Target, a dehydrogenase from Sulfolobaceae: MSSNLDPVQIAKMPFTERNDAIMHAFNLLLNLDDKSKLEAFKGLLTALGTKAKDEEYINWCDSTLRVLSMYPDDVIKAVLSLRMKAVSELPKELQEKDQKMVTQVLNGLDPSIKEKILKEMKS

Starting antibody Fv: VH: QVQLQQSGPRLVRPSQTLSLTCAISGDSVTSIFSRWSWIRQSPSRGLEWLGRTYFYYLWFNDYAVSVKSRITVNPDTSRNQFTLQLNSVTPEDTALYYCARASVIYDENIIYYFDYWGQGTLVTVSS VL: QSALTQPASVSGSPGQSITISCTGTSSNIGANNYVNWYQQHPDKAPKVLLYEVSKRPSGVSSRFSGSKSGNTASLTISGLQAEDQADYHCSSFVSGKEWVFGGGTKLTVL

The site was largely helical, with hydrophobic residues such as Met84, Leu106, Leu118 and Met121 among polar and charged neighbours, and it included the terminal loop residues Lys122 and Ser123. Binder residues are marked VH or VL and numbered sequentially along each chain; unmarked residues belong to the target. All structures and outcomes were computed, not measured in a laboratory. The starting design could not be placed reliably on the target. Each mutant was compared with its parent, the best design up to that point.

Owing to valine in place of VH Leu58, the predicted complex strengthened greatly. The binder now took a defined position, with this CDR-H2 valine against Leu106 and Leu118. The shorter, β-branched side chain may have fitted that hydrophobic surface more easily, although leucine had no reliable contacts for comparison. The edit was carried forward.

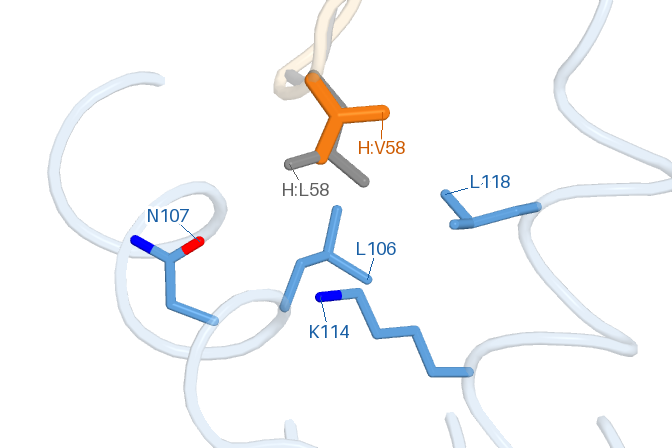
Valine (orange) in place of VH Leu58 (gray), with target residues Leu106, Asn107, Lys114 and Leu118 in blue. Only one of the repeated predictions is pictured each time, with dashes for its possible hydrogen bonds; the text follows the consensus of the predictions, so the two can differ.

For glutamine in place of VH Tyr54, the prediction was sharply reduced binding. The CDR-H2 tyrosine had formed a hydrogen bond to the backbone of Ser123. The mutant had no dependable binding arrangement, so the loss could not be traced to that bond alone.

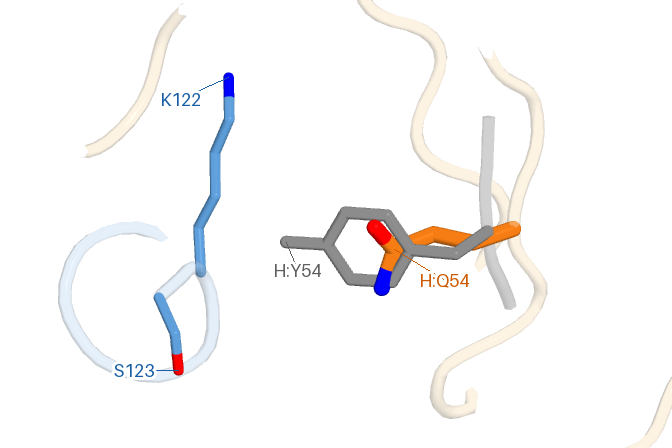
Glutamine in place of VH Tyr54, with target Lys122 and Ser123.

Tryptophan in place of VH Phe60, together with lysine in place of VH Asp107, yielded a binder predicted to grip far less firmly than the parent. In CDR-H2, the larger ring kept Lys122 but exchanged Met121 for Leu118. In CDR-H3, where aspartate had grazed Lys85, lysine made a backbone hydrogen bond to it but brought a like charge nearby. VL Phe93 gained contact with Ser123, while VH Tyr54 lost its bond there. Either bulk or charge could have been responsible.

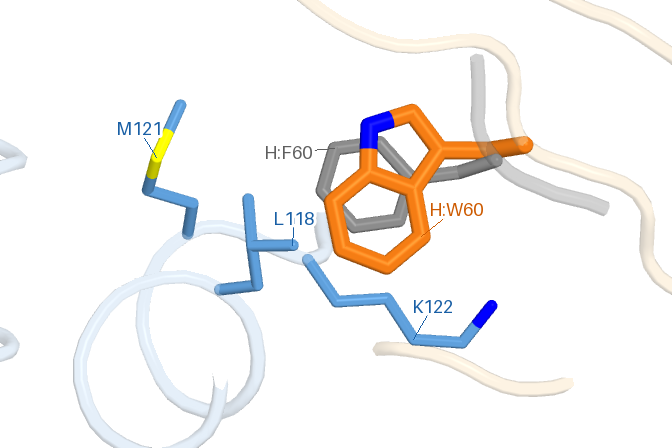
Tryptophan in place of VH Phe60, with target Leu118, Met121 and Lys122.

In a word, the prediction for glutamate in place of VH Arg35 was worse, and by a wide margin. The CDR-H1 arginine had hydrogen-bonded to Ser123, whereas the mutant could not be positioned with confidence. Glutamate probably made a poor substitute because it replaced a positive hydrogen-bond donor with a negative group near the target's C terminus.

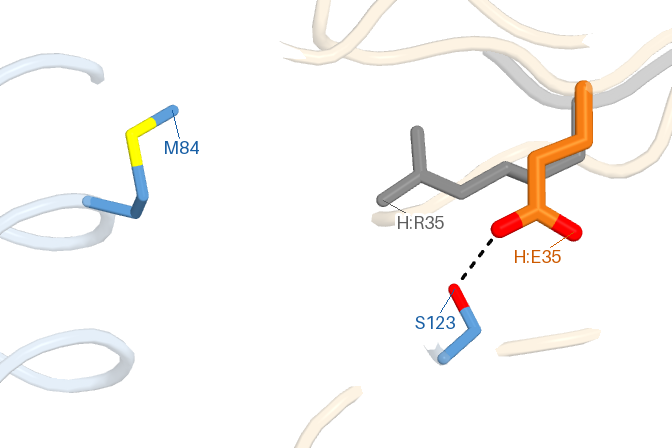
Glutamate in place of VH Arg35, with target Met84 and Ser123.

The mutant with leucine in place of VH Phe33 and arginine in place of VH Tyr106 was expected to bind much as the parent did. In CDR-H1, leucine kept Ser88 but lost Met84. In CDR-H3, arginine only brushed Ser88 and Glu89, giving up tyrosine's packing against Met84 and Lys85 and its backbone bond to the latter. VH Val58 also left Leu106. A new hydrogen bond from VH Tyr57 to Arg83 may have offset these losses. Neither edit was kept.

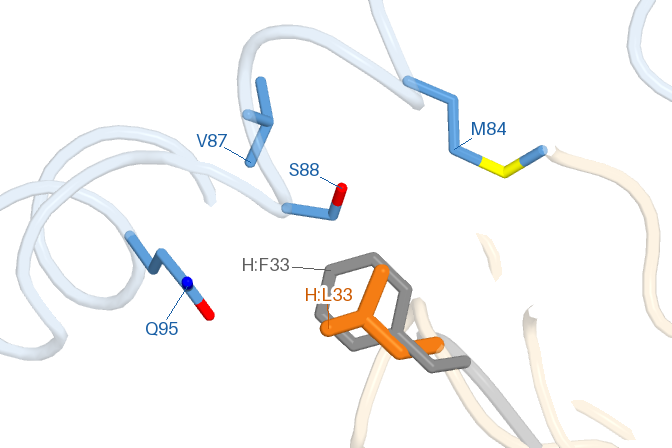
Leucine in place of VH Phe33, with target Met84, Val87, Ser88 and Gln95.

In short, histidine in place of VH Phe33 with leucine in place of VH Tyr56 meant much better predicted binding. Both positions released Met84, while histidine retained Ser88 and the CDR-H2 leucine retained Met121. The gains lay nearby: VH Ile32 met Ser88, VH Tyr54 settled against Ser123, and VH Tyr57 bonded to Arg83. Smaller side chains may have let the loops seat better, but neither edit could be credited alone. Both entered the parent.

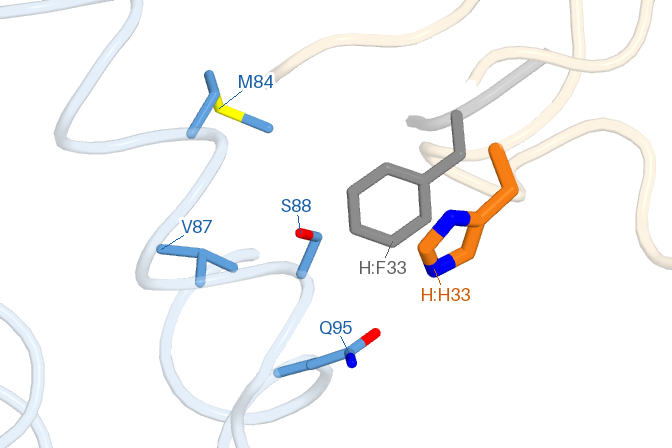
Histidine in place of VH Phe33, with target Met84, Val87, Ser88 and Gln95.

With glutamate in place of VH His33 and lysine in place of VH Leu56, the modelled complex weakened greatly. Lysine kept Met121, reached Met84, and hydrogen-bonded to Ser123 and the Met121 backbone. Glutamate, however, lost Ser88, as did VH Ile32 and VH Tyr106, and VH Tyr54 no longer lay against Ser123. The lost packing, or the cost of placing a charge among methionines, may have outweighed the new bonds.

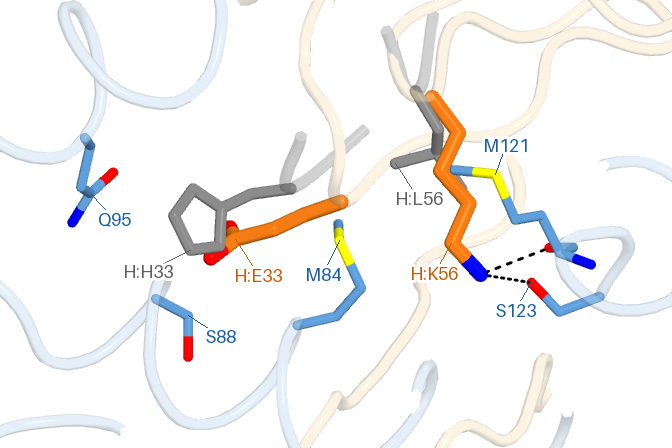
Lysine in place of VH Leu56 and glutamate in place of VH His33, with target Met84, Ser88, Gln95, Met121 and Ser123.

For tyrosine in place of VH His33, the prediction was essentially unchanged binding. Histidine had rested on Ser88; tyrosine engaged both Met84 and Ser88 through packing and hydrogen bonds. However, the contacts recently gained by VH Ile32, VH Tyr54 and VH Tyr57 disappeared, suggesting an even trade. Histidine stayed.

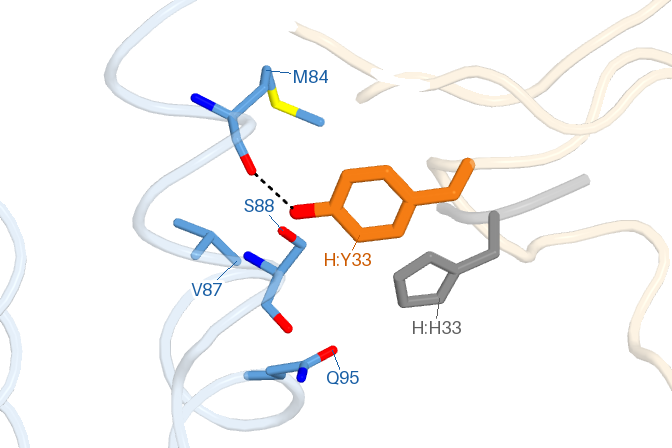
Tyrosine in place of VH His33, with target Met84, Val87, Ser88 and Gln95.

Isoleucine in place of VH Phe60 yielded a binder predicted to hold the target less firmly. The ring had spanned Leu118, Met121 and Lys122, but isoleucine reached only Lys122. VH Tyr54 also parted from Ser123, and VH Asn61 lost a backbone hydrogen bond to Lys122. Hydrophobicity was apparently insufficient without phenylalanine's shape and reach.

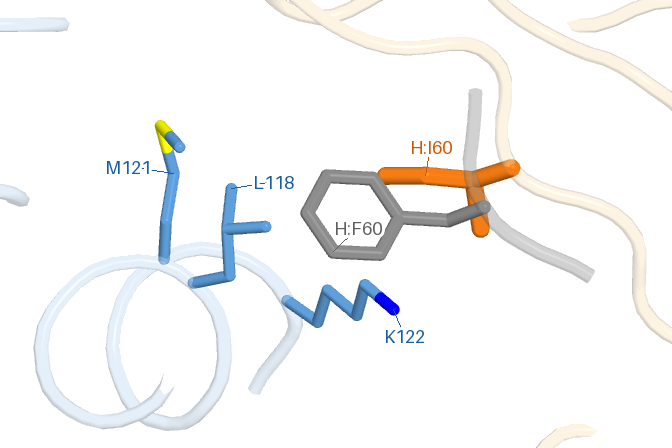
Isoleucine in place of VH Phe60, with target Leu118, Met121 and Lys122.

The one-word prediction for glycine in place of VH His33 was worse. Both this position and VH Tyr106 lost Ser88, and the backbone bond between VH Thr30 and Gln99 vanished. Glycine offered no side chain for packing and may also have loosened CDR-H1.

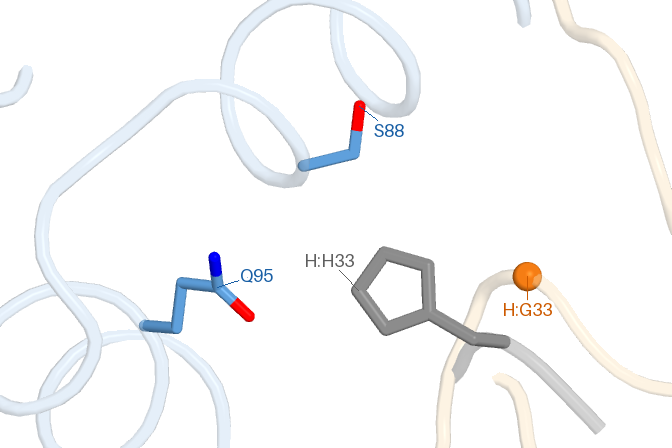
Glycine in place of VH His33, with target Ser88 and Gln95.

The mutant with asparagine in place of VH Tyr54 was expected to bind about as avidly as the parent. Tyrosine's packing and hydrogen bond at Ser123 were gone, VH Arg35 lost its bond there, and VH Ile32 left Met84 and Ser88. The contacts did not explain why asparagine was tolerated when glutamine, in an earlier parent, had fared so badly. Tyrosine was retained.

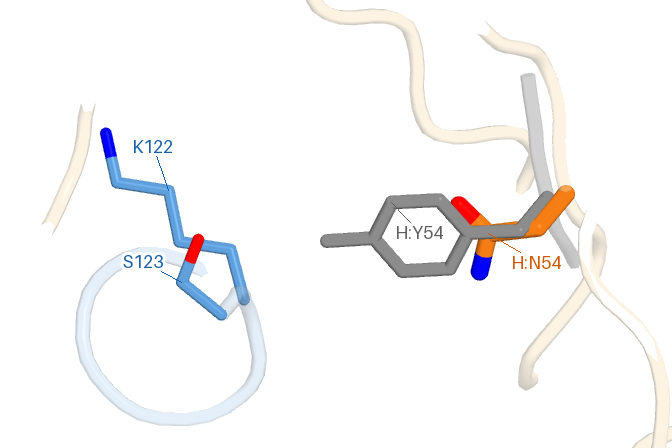
Asparagine in place of VH Tyr54, with target Lys122 and Ser123.

Put briefly, tryptophan in place of VH Tyr57 meant poorer predicted binding. This CDR-H2 tyrosine had combined broad packing, including Met84, Val102, Leu106 and Met121, with hydrogen bonds to Arg83 and Asp98. Tryptophan preserved most of the packing and the backbone bond to Thr103, and added Leu80, but bonded to neither charged residue. The missing hydroxyl was a likely cause, although neighbouring contacts also suffered, including that of VH Phe60 with Met121.

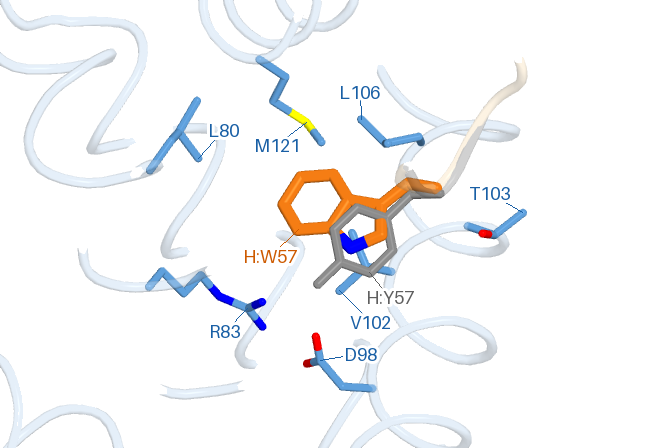
Tryptophan in place of VH Tyr57, with target Leu80, Arg83, Asp98, Val102, Thr103, Leu106 and Met121.

Owing to aspartate in place of VH Phe60, the computed complex became far weaker. Aspartate formed a salt bridge with Lys122 but abandoned Leu118 and Met121. In CDR-H1, links to Gln99, Met84 and Ser123 were also lost. The ion pair seemingly could not repay the loss of nonpolar packing.

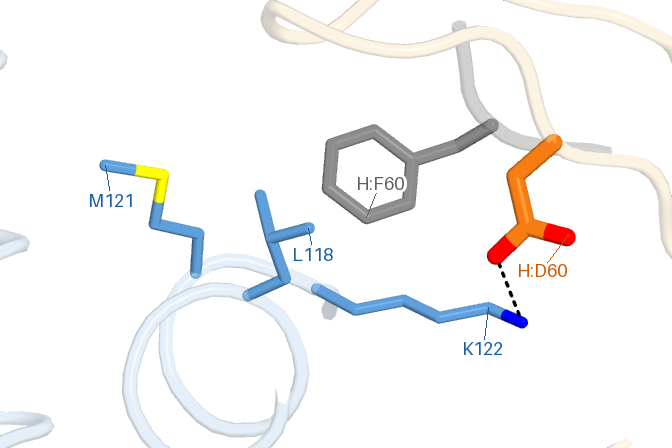
Aspartate in place of VH Phe60, with target Leu118, Met121 and Lys122.

For glutamate in place of VH Tyr112, the prediction was enhanced binding. The CDR-H3 tyrosine had lain against Ser123 and bonded to its backbone, whereas glutamate scarcely reached it. VH Tyr54 also released Ser123, and Met84 lost VH Ile32 while gaining VH Leu56. These changes, mostly losses, offered no clear explanation for the improvement. The mutant became the parent.

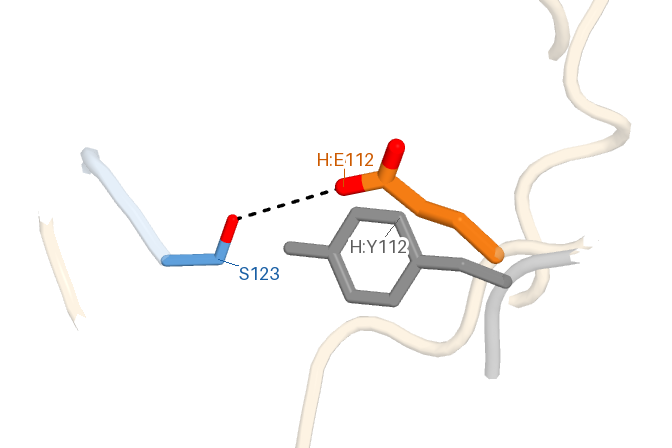
Glutamate in place of VH Tyr112, with target Ser123.

Glycine in place of VL Ser95 yielded a binder predicted to grip about as firmly as the parent. The CDR-L3 serine had only skimmed Ser123, and glycine made no lasting contact, so there was probably little to lose. A close approach of like charges between VH Glu108 and Asp34 disappeared without evident benefit. The edit was not kept.

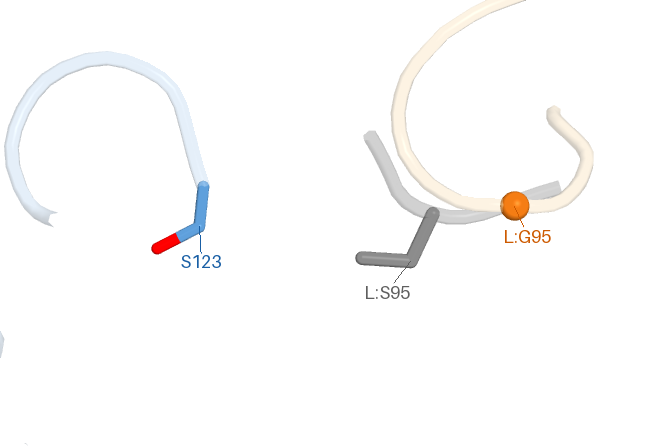
Glycine in place of VL Ser95, with target Ser123.

The best design overall carried histidine in place of VH Phe33, leucine in place of VH Tyr56, valine in place of VH Leu58 and glutamate in place of VH Tyr112. It ranked far above the start and had a confidently predicted interface.

Final sequence: VH: QVQLQQSGPRLVRPSQTLSLTCAISGDSVTSIHSRWSWIRQSPSRGLEWLGRTYFLYVWFNDYAVSVKSRITVNPDTSRNQFTLQLNSVTPEDTALYYCARASVIYDENIIEYFDYWGQGTLVTVSS VL: QSALTQPASVSGSPGQSITISCTGTSSNIGANNYVNWYQQHPDKAPKVLLYEVSKRPSGVSSRFSGSKSGNTASLTISGLQAEDQADYHCSSFVSGKEWVFGGGTKLTVL

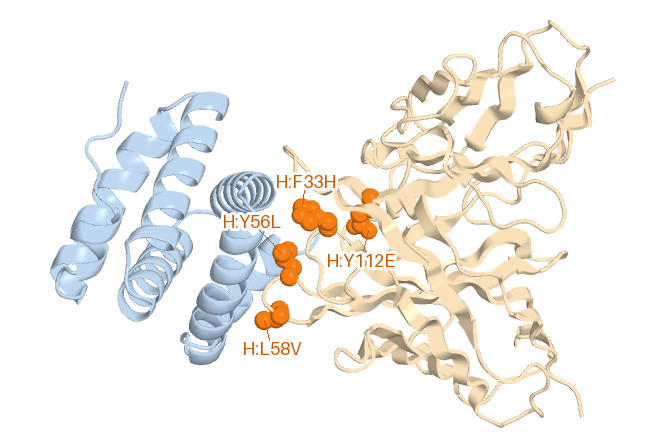
The final complex, with the target in pale blue, the binder in pale orange and side chains differing from the start as orange spheres.

The predictions favored an interface centred on CDR-H2. Tyrosine at VH 57 joined hydrophobic packing to hydrogen bonds with Arg83 and Asp98, a compact valine at VH 58 met Leu118, and phenylalanine at VH 60 lay against Lys122. Leucine at VH 56 covered Met84 and Met121, though its benefit was seen only alongside histidine at VH 33, where histidine and tyrosine served about equally against Ser88. VH Arg35 bonded to Ser123, VH Tyr106 packed along the Met84 helix, and salt bridges joined VH Asp62 to Lys122 and VH Asp107 to Lys85, although neither bridge was tested in isolation. Glutamate was preferred to tyrosine at VH 112 for reasons that remained unclear.

The predictions disfavored glycine at VH 33, glutamate at VH 35, glutamine at VH 54, tryptophan at VH 57, and isoleucine or aspartate at VH 60. Lysine at VH 56 or VH 107 was suspect, but appeared only in paired edits. A new hydrogen bond or salt bridge did not ensure better predicted binding, particularly when packing was given up in exchange.